# Fitting a minibinder to a HicB-family protein

How can a small protein grip a surface that mixes acidic side chains with modest nonpolar patches? Burying a charge costs favourable contacts with water, while threonine and alanine offer little greasy surface in return. That is the problem posed by a helix, a strand edge and nearby loops on this target, a predicted nuclease of the RNase H fold, HicB family, from Gammaproteobacteria.

Target sequence, possibly a single domain: MNAQDYGITVRRVIEEGEPCFEARVRELPDVVEYADTFEEAYELAIDTIETTAEALAEQGRAMPGPQPPADDFSGRITLRVPKTLHRALAHLAEDEGVSLNQHIVTVLSYCQNAPYGAGTPES

Starting 68-residue minibinder: GPPPLLRVIAIRLDDGDYLLIIKIKDGDKETRKIEGAASEEEAKELLAKYKAYAKKNNMRFRNSAPLN

Co-folded model of the target and the binder:
């Protein structure tokens, strides 16, 4: 078991009004570490993974192994939009003979694929 | 040297039980104790117990679990 293979993330956060670093371990969602520096937070996460593995082994329990990140995009998004925008989208969908959802998907698809700054050749 | 560090690591097990690992580091010495809890409430009680123990014994305390 190599603790470095675990999904360790370290991010800067504000805790009780003070900046610090937060480390989390994807495979061990109950674990969180806080420290004053990136390196300290990472080292605590490593130590926690190793300590947990040893303790679980002593109890005859399985330790989750390192796992690649899950690809967990359902395709469902919830939005709150201004009433005027809602009405405009609904009228356009009706005019085109499609559902409101289909019209929104179409608009978002165009915006996502539109090149930033018109005339970009790699679009 | 620095005061001893007491860390509590709490892991939720597949059956809904909790495993609390209490690690005390005093210089180069480390000791470890494992406690079981049958619920989140029991796990929080154990966490509070060790937080109070650390305070009473002039130890640094660190909670490596998001139990409140």
């Amino acid at each position: 078991m190599n603790a470095q293979d675990y999904g360790i993330t370290v991010r800067r956060v504000i805790e009780e009004g003070e900046p610090c670093f937060e480390a989390r371990v994807r495979e061990l969602p109950d674990v969180v570490e806080y420290a004053d520096t990136f390196e300290e937070a990472y080292e605590l996460a490593i130590d926690t993974i190793e300590t947990t593995a040893e303790a679980l082994a002593e109890q005859g329990r399985a330790m989750p192994g390192p796992q690649p990140p899950a690809d967990d995009f359902s395709g469902r998004i919830t939005l709150r939009v201004p009433k005027t925008l809602h009405r405009a989208l609904a009228h356009l969908a009706e005019d085109e003979g499609v559902s409101l959802n289909q019209h929104i998907v179409t608009v978002l698809s165009y915006c996502q694929n539109a090149p930033y700054g018109a005339g970009t050749p790699e679009s | 040297g620095p005061p001893p560090l007491l860390r509590v690591i709490a892991i939720r097990l597949d059956d809904g039980d909790y495993l609390l690992i209490i690690k005390i580091k005093d210089g180069d010495k480390e000791t470890r104790k494992i406690e079981g809890a049958a619920s989140e409430e029991e796990a929080k009680e154990l966490l509070a117990k060790y937080k109070a123990y650390a305070k009473k014994n002039n130890m640094r305390f660190r909670n490596s679990a998001p139990l409140n």

All structures and binding effects here are computed, and none has been tested experimentally. Each candidate makes changes to the baseline, the best binder so far, and is compared with it.

## The binder's sheet and adjoining loop

Q: Does Ala10Gly enhance binding to the target?

A: No, predicted binding is about the same. Alanine and glycine both only graze target Asp30, suggesting that the methyl group contributes little. The baseline keeps alanine.

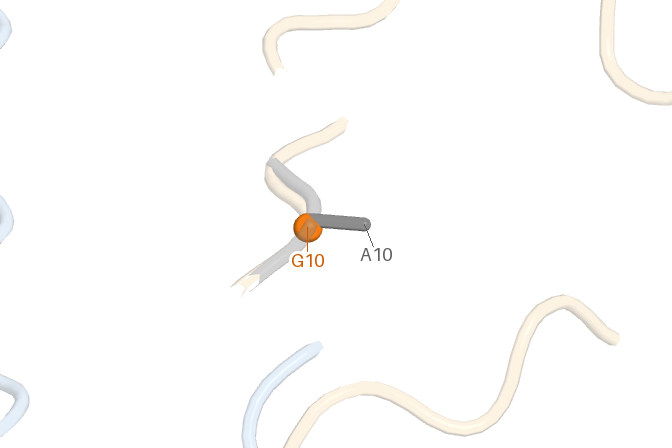
Ala10Gly, with old in gray and new in orange; target residues, blue in close-ups, are too distant to appear. These views use one predicted model apiece and draw its polar contacts as dashes; the text follows the consensus of the predictions, so the two can differ.

Q: Does Leu13Tyr with Ser64His make a better or a worse binder?

A: A worse one, by prediction. In the baseline, Leu13 rests against target Arg61, while Ser64 hydrogen-bonds to target Glu33 and the Val32 backbone. The candidate cannot be placed reliably, leaving the cause unclear.

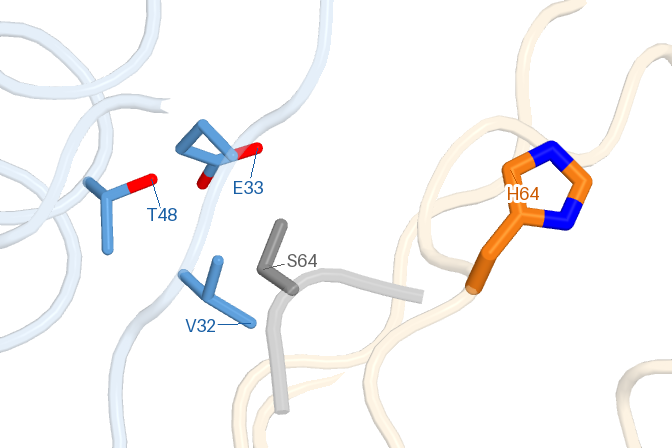
Ser64His, overlaid on the baseline's pose, with target Val32, Glu33 and Thr48.

Q: Do Lys23Gly and Asn63His improve recognition of the target?

A: No, modelled recognition worsens. Lys23 forms a salt bridge with target Asp47 and a hydrogen bond with Thr51, whereas binder Asn63 only brushes target Val32. Losing the lysine is a plausible cause, but it is not tested alone and the new pose is uncertain.

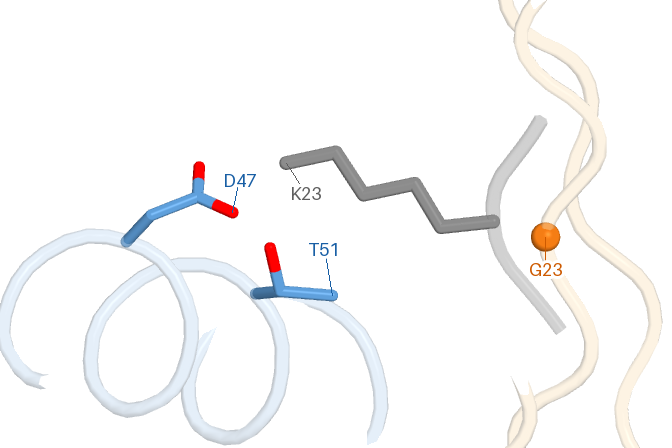
Lys23Gly with target Asp47 and Thr51.

Q: Does Ile21Trp strengthen the binder's hold?

A: No, predicted binding gets much weaker. Ile21, on the second strand, meets Ala55 of the target helix. A bulky indole probably cannot fit there, though no dependable pose confirms this.

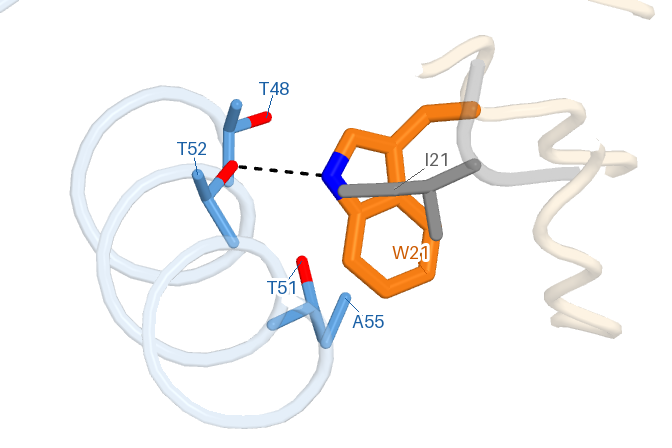
Ile21Trp with target Thr48, Thr51, Thr52 and Ala55.

Q: What do Leu13Trp and Ile21Ser do to affinity?

A: They lower predicted affinity. The original side chains touch target Arg61 and Ala55, respectively. Added bulk at 13 or lost nonpolar surface at 21 could be responsible, but the new contacts are unresolved.

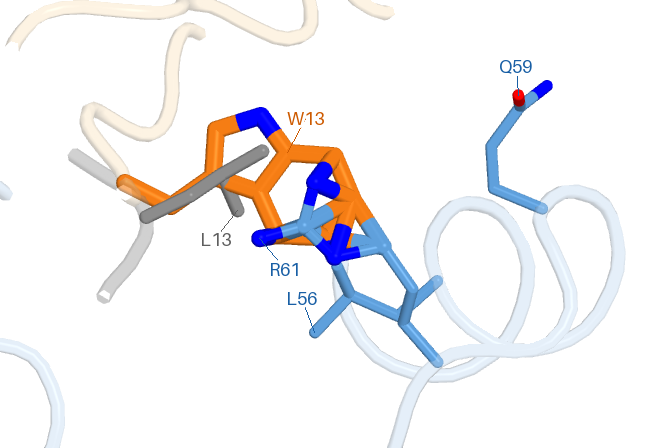
Leu13Trp with target Leu56, Gln59 and Arg61.

Q: Does Ile11Phe with Ile21Leu favour or disfavour binding?

A: It disfavours binding in the model. The two isoleucines lie against target Thr52 and Ala55. Both replacements are hydrophobic, which hints that shape matters, although the candidate's placement is unreliable.

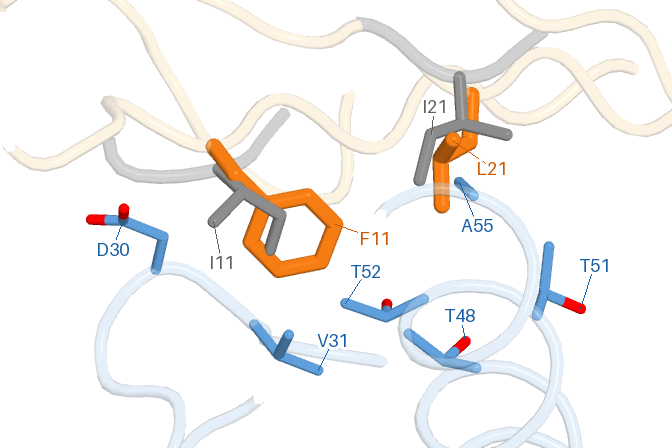
Ile11Phe and Ile21Leu with target Asp30, Val31, Thr48, Thr51, Thr52 and Ala55.

## Around the target's helix end and loops

Q: Does Ile34Gly enhance binding?

A: No, computed binding is essentially unaltered. Ile34, on the third strand, covers target Ala55 and Gln59, while glycine makes no lasting contact. That packing appears dispensable, but the baseline stays as it is.

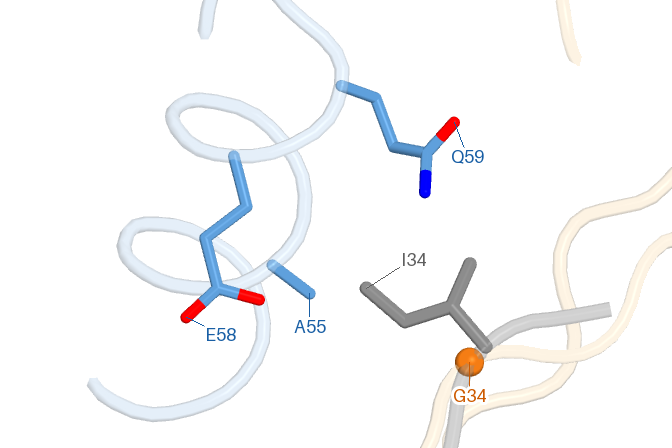
Ile34Gly with target Ala55, Glu58 and Gln59.

Q: Is the binder better or worse with Arg12Lys and Leu13Glu?

A: It is predicted to be worse. The Arg12 backbone hydrogen-bonds to target Asp30, and binder Leu13 meets target Arg61. Lysine could in principle keep that bond and glutamate could pair with the arginine, but no trustworthy pose shows either.

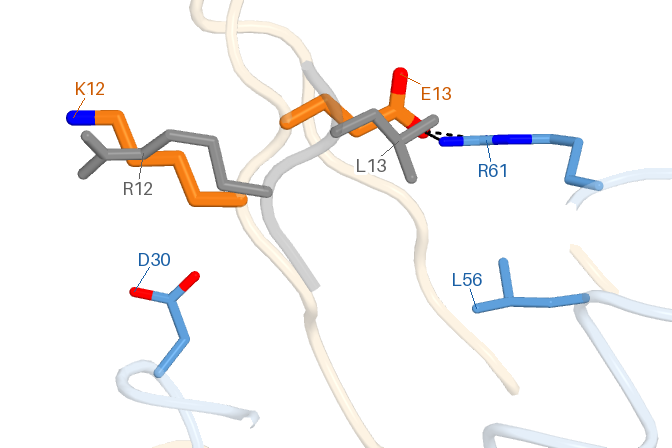
Arg12Lys and Leu13Glu with target Asp30, Leu56 and Arg61.

Q: Do Leu19Asn and Ser64His confer improved recognition?

A: No, predicted recognition worsens sharply. Leu19 nestles against target Leu56 and Gln59, where a polar amide may be costly to bury. Binder Ser64 bonds to target Val32 and Glu33, and both candidates carrying histidine there fare poorly. With the pose uncertain, either change may contribute.

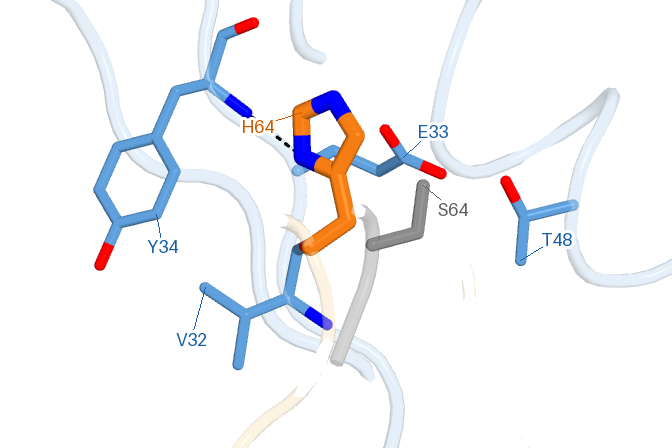
Ser64His with target Val32, Glu33, Tyr34 and Thr48.

Q: Do Tyr18Trp and Ala65Ser strengthen the hold on the target?

A: Yes, they strengthen predicted binding, and both enter the baseline. Trp18 lightly reaches target Asp30, where tyrosine has no steady contact. Ser65, like alanine, skims target Asp30 and Val32, while binder Pro66 loses its packing against Val32. These small shifts do not explain the gain.

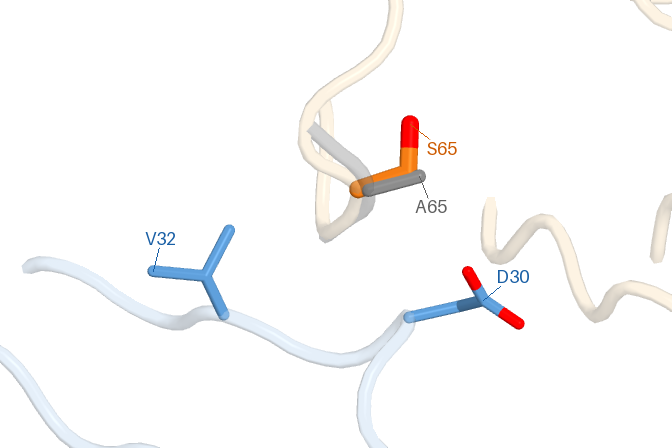
Ala65Ser with target Asp30 and Val32.

## Across the target helix

Q: What happens to affinity with Leu19Val and Ile34Arg?

A: Computed affinity falls. Leu19 spans target Ala55, Leu56 and Gln59, but the shorter valine reaches only Gln59. Arg34 trades packing for a salt bridge with target Glu58, which binder Arg32 loses. Backbone bonds from binder Arg12 and Ser64 to target Asp30 and Val32 also disappear, although binder Ile11 gains target Leu56. Since position 34 tolerates glycine, valine is a reasonable suspect, but arginine may do its own harm.

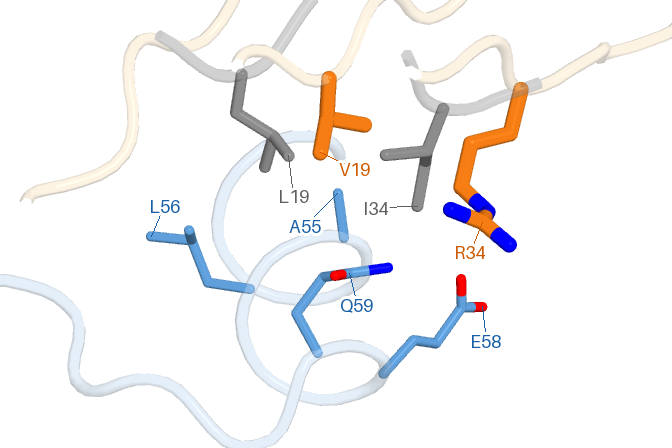
Leu19Val and Ile34Arg with target Ala55, Leu56, Glu58 and Gln59.

Q: Does Ile21Leu alone favour or disfavour binding?

A: It disfavours predicted binding. Isoleucine contacts target Thr52 and Ala55, whereas leucine contacts Thr51 and Ala55. Binder Leu19 also loses target Ala55. The isomers differ only in branching, so this site seems to select for shape, consistent with the tryptophan and serine candidates.

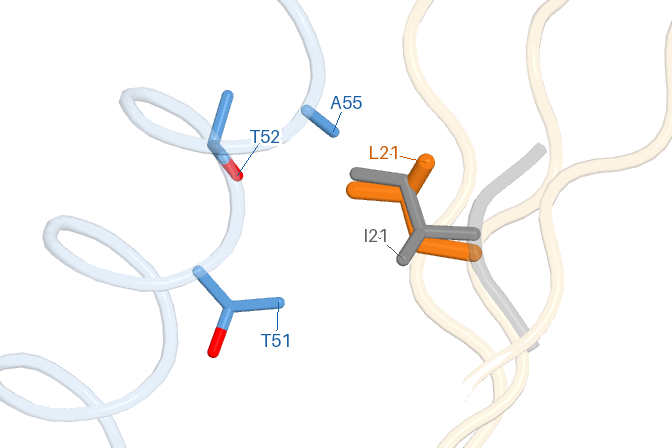
Ile21Leu with target Thr51, Thr52 and Ala55.

Q: Do Asp17Gln and Gly36Ile enhance binding?

A: Yes, modelled binding improves, and both are carried forward. Gln17, like aspartate, only grazes target Arg61. Ile36 adds a light touch on target Gln59 as binder Leu19 loses that contact. Removing a negative charge near an acidic target may help, but the contacts offer no clear explanation.

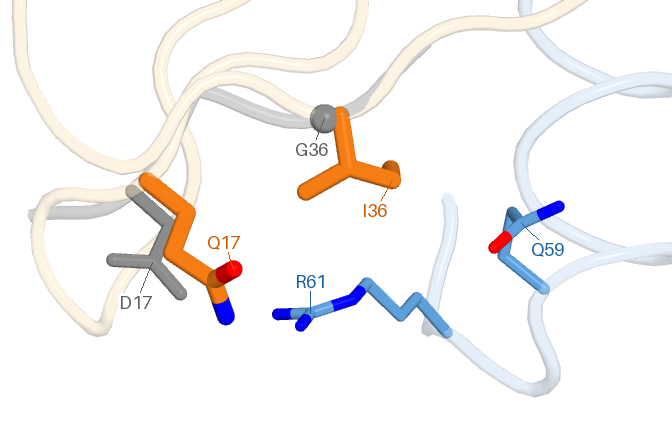
Asp17Gln and Gly36Ile with target Gln59 and Arg61.

Q: Does Arg7Asn turn this into a better or a worse binder?

A: A better one, by prediction, and it becomes the baseline. Arg7 forms salt bridges with target Glu33 and Asp47 and a hydrogen bond with Thr48. Asparagine hardly reaches this patch, and binder Arg62 takes over those interactions, suggesting that the two arginines compete for one site. The gain comes despite losing binder Asp15's bridge to target Arg61 and some helix packing by binder Leu19 and Ile21.

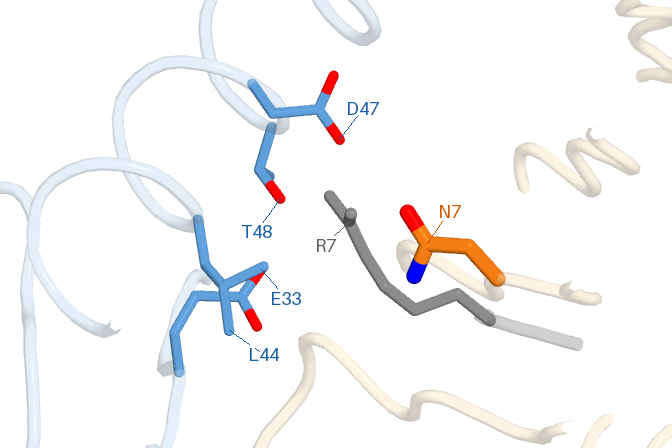
Arg7Asn with target Glu33, Leu44, Asp47 and Thr48.

## The rim and the binder's termini

Q: Do Ile34His and Ile36Glu improve recognition?

A: No, predicted recognition is about the same, so neither is kept. His34 retains contact with target Gln59 and adds a hydrogen bond, while Glu36 forms a salt bridge with target Arg61. Such polar pairs may only repay the cost of shedding water.

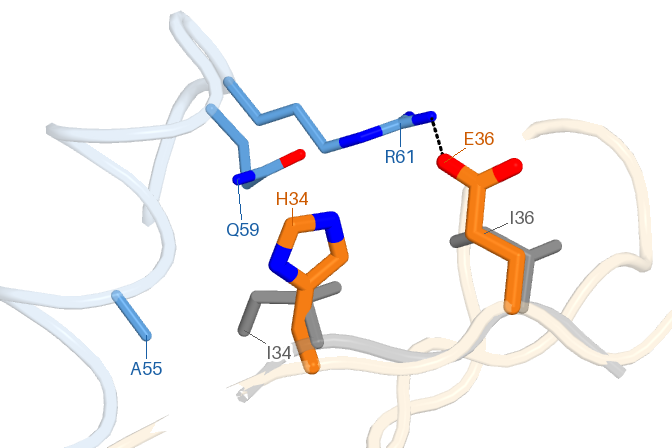
Ile34His and Ile36Glu with target Ala55, Gln59 and Arg61.

Q: Does Pro66Ile strengthen the binder's grip?

A: Yes, binding is expected to strengthen, and the change joins the baseline. Proline leans on target Asp30. Isoleucine contacts both Asp30 and Val32 and adds a backbone-to-backbone hydrogen bond with Asp30, although binder Arg62 loses its bond to target Thr48. Unlike proline, isoleucine has a backbone NH and favours extended conformations, which probably helps it lie along the target's strand edge.

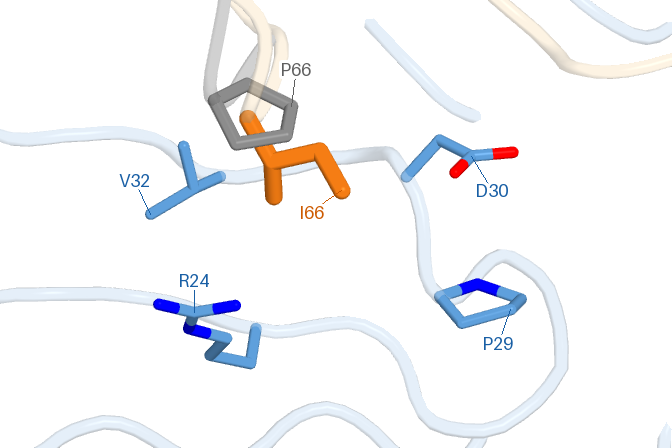
Pro66Ile with target Arg24, Pro29, Asp30 and Val32.

Q: What does Pro3Leu do to affinity?

A: It leaves predicted affinity roughly unchanged and is not kept. Neither residue makes sustained contact with the target from this N-terminal loop.

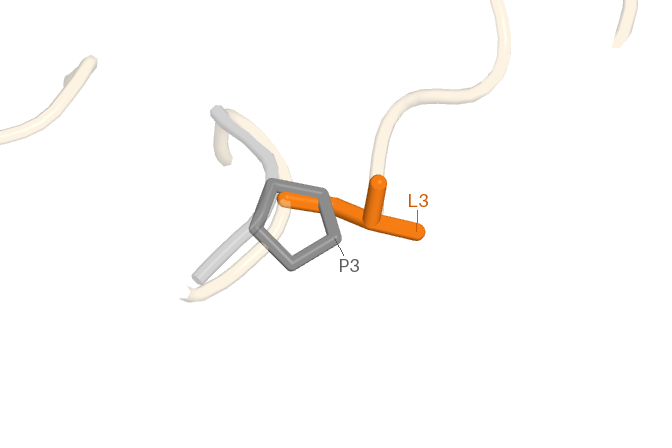
Pro3Leu, with no target residue near enough to be drawn.

## The whole interface

The best design carries Arg7Asn, Asp17Gln, Tyr18Trp, Gly36Ile, Ala65Ser and Pro66Ile. It is predicted to bind far better than the start, with a confidently modelled interface.

Final sequence: GPPPLLNVIAIRLDDGQWLLIIKIKDGDKETRKIEIAASEEEAKELLAKYKAYAKKNNMRFRNSSILN

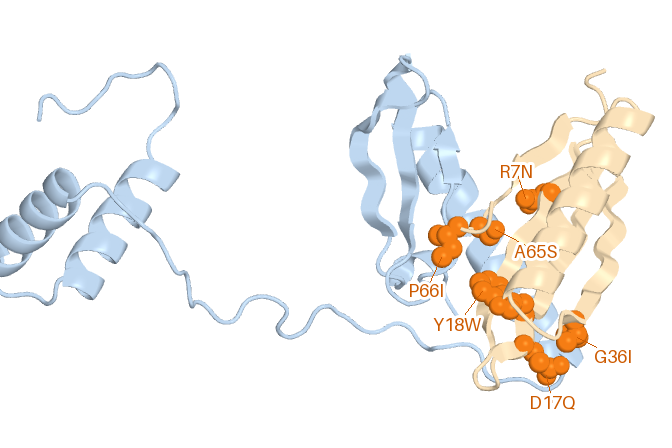
The final complex, with the target pale blue, the binder pale orange and side chains that differ from the start as orange spheres.

The predictions favour an aliphatic strip against the target helix, formed by binder Ile9, Ile11, Leu19 and Ile21. The evidence is clearest for isoleucine at 21, where even leucine falls short. Binder Leu13 lies against target Arg61, and every candidate replacing it does worse, though always alongside another change.

Around this strip, the models favour positive partners for the target's acids: binder Lys23 for Asp47, Arg32 for Glu54 and Glu58, Arg12 for Asp30, and Arg62 for Glu33. With Arg62 present, neutral asparagine is preferred to arginine at binder position 7. Along target Asp30 to Glu33, they favour backbone pairing through binder Ser64 and Ile66, with Trp18 resting nearby.

They argue against bulk or altered branching at binder position 21 and proline at 66. Less certainly, they argue against a shorter or polar residue at 19, glycine at 23 and histidine at 64. Extra polar contacts from 34 and 36 bring no predicted benefit.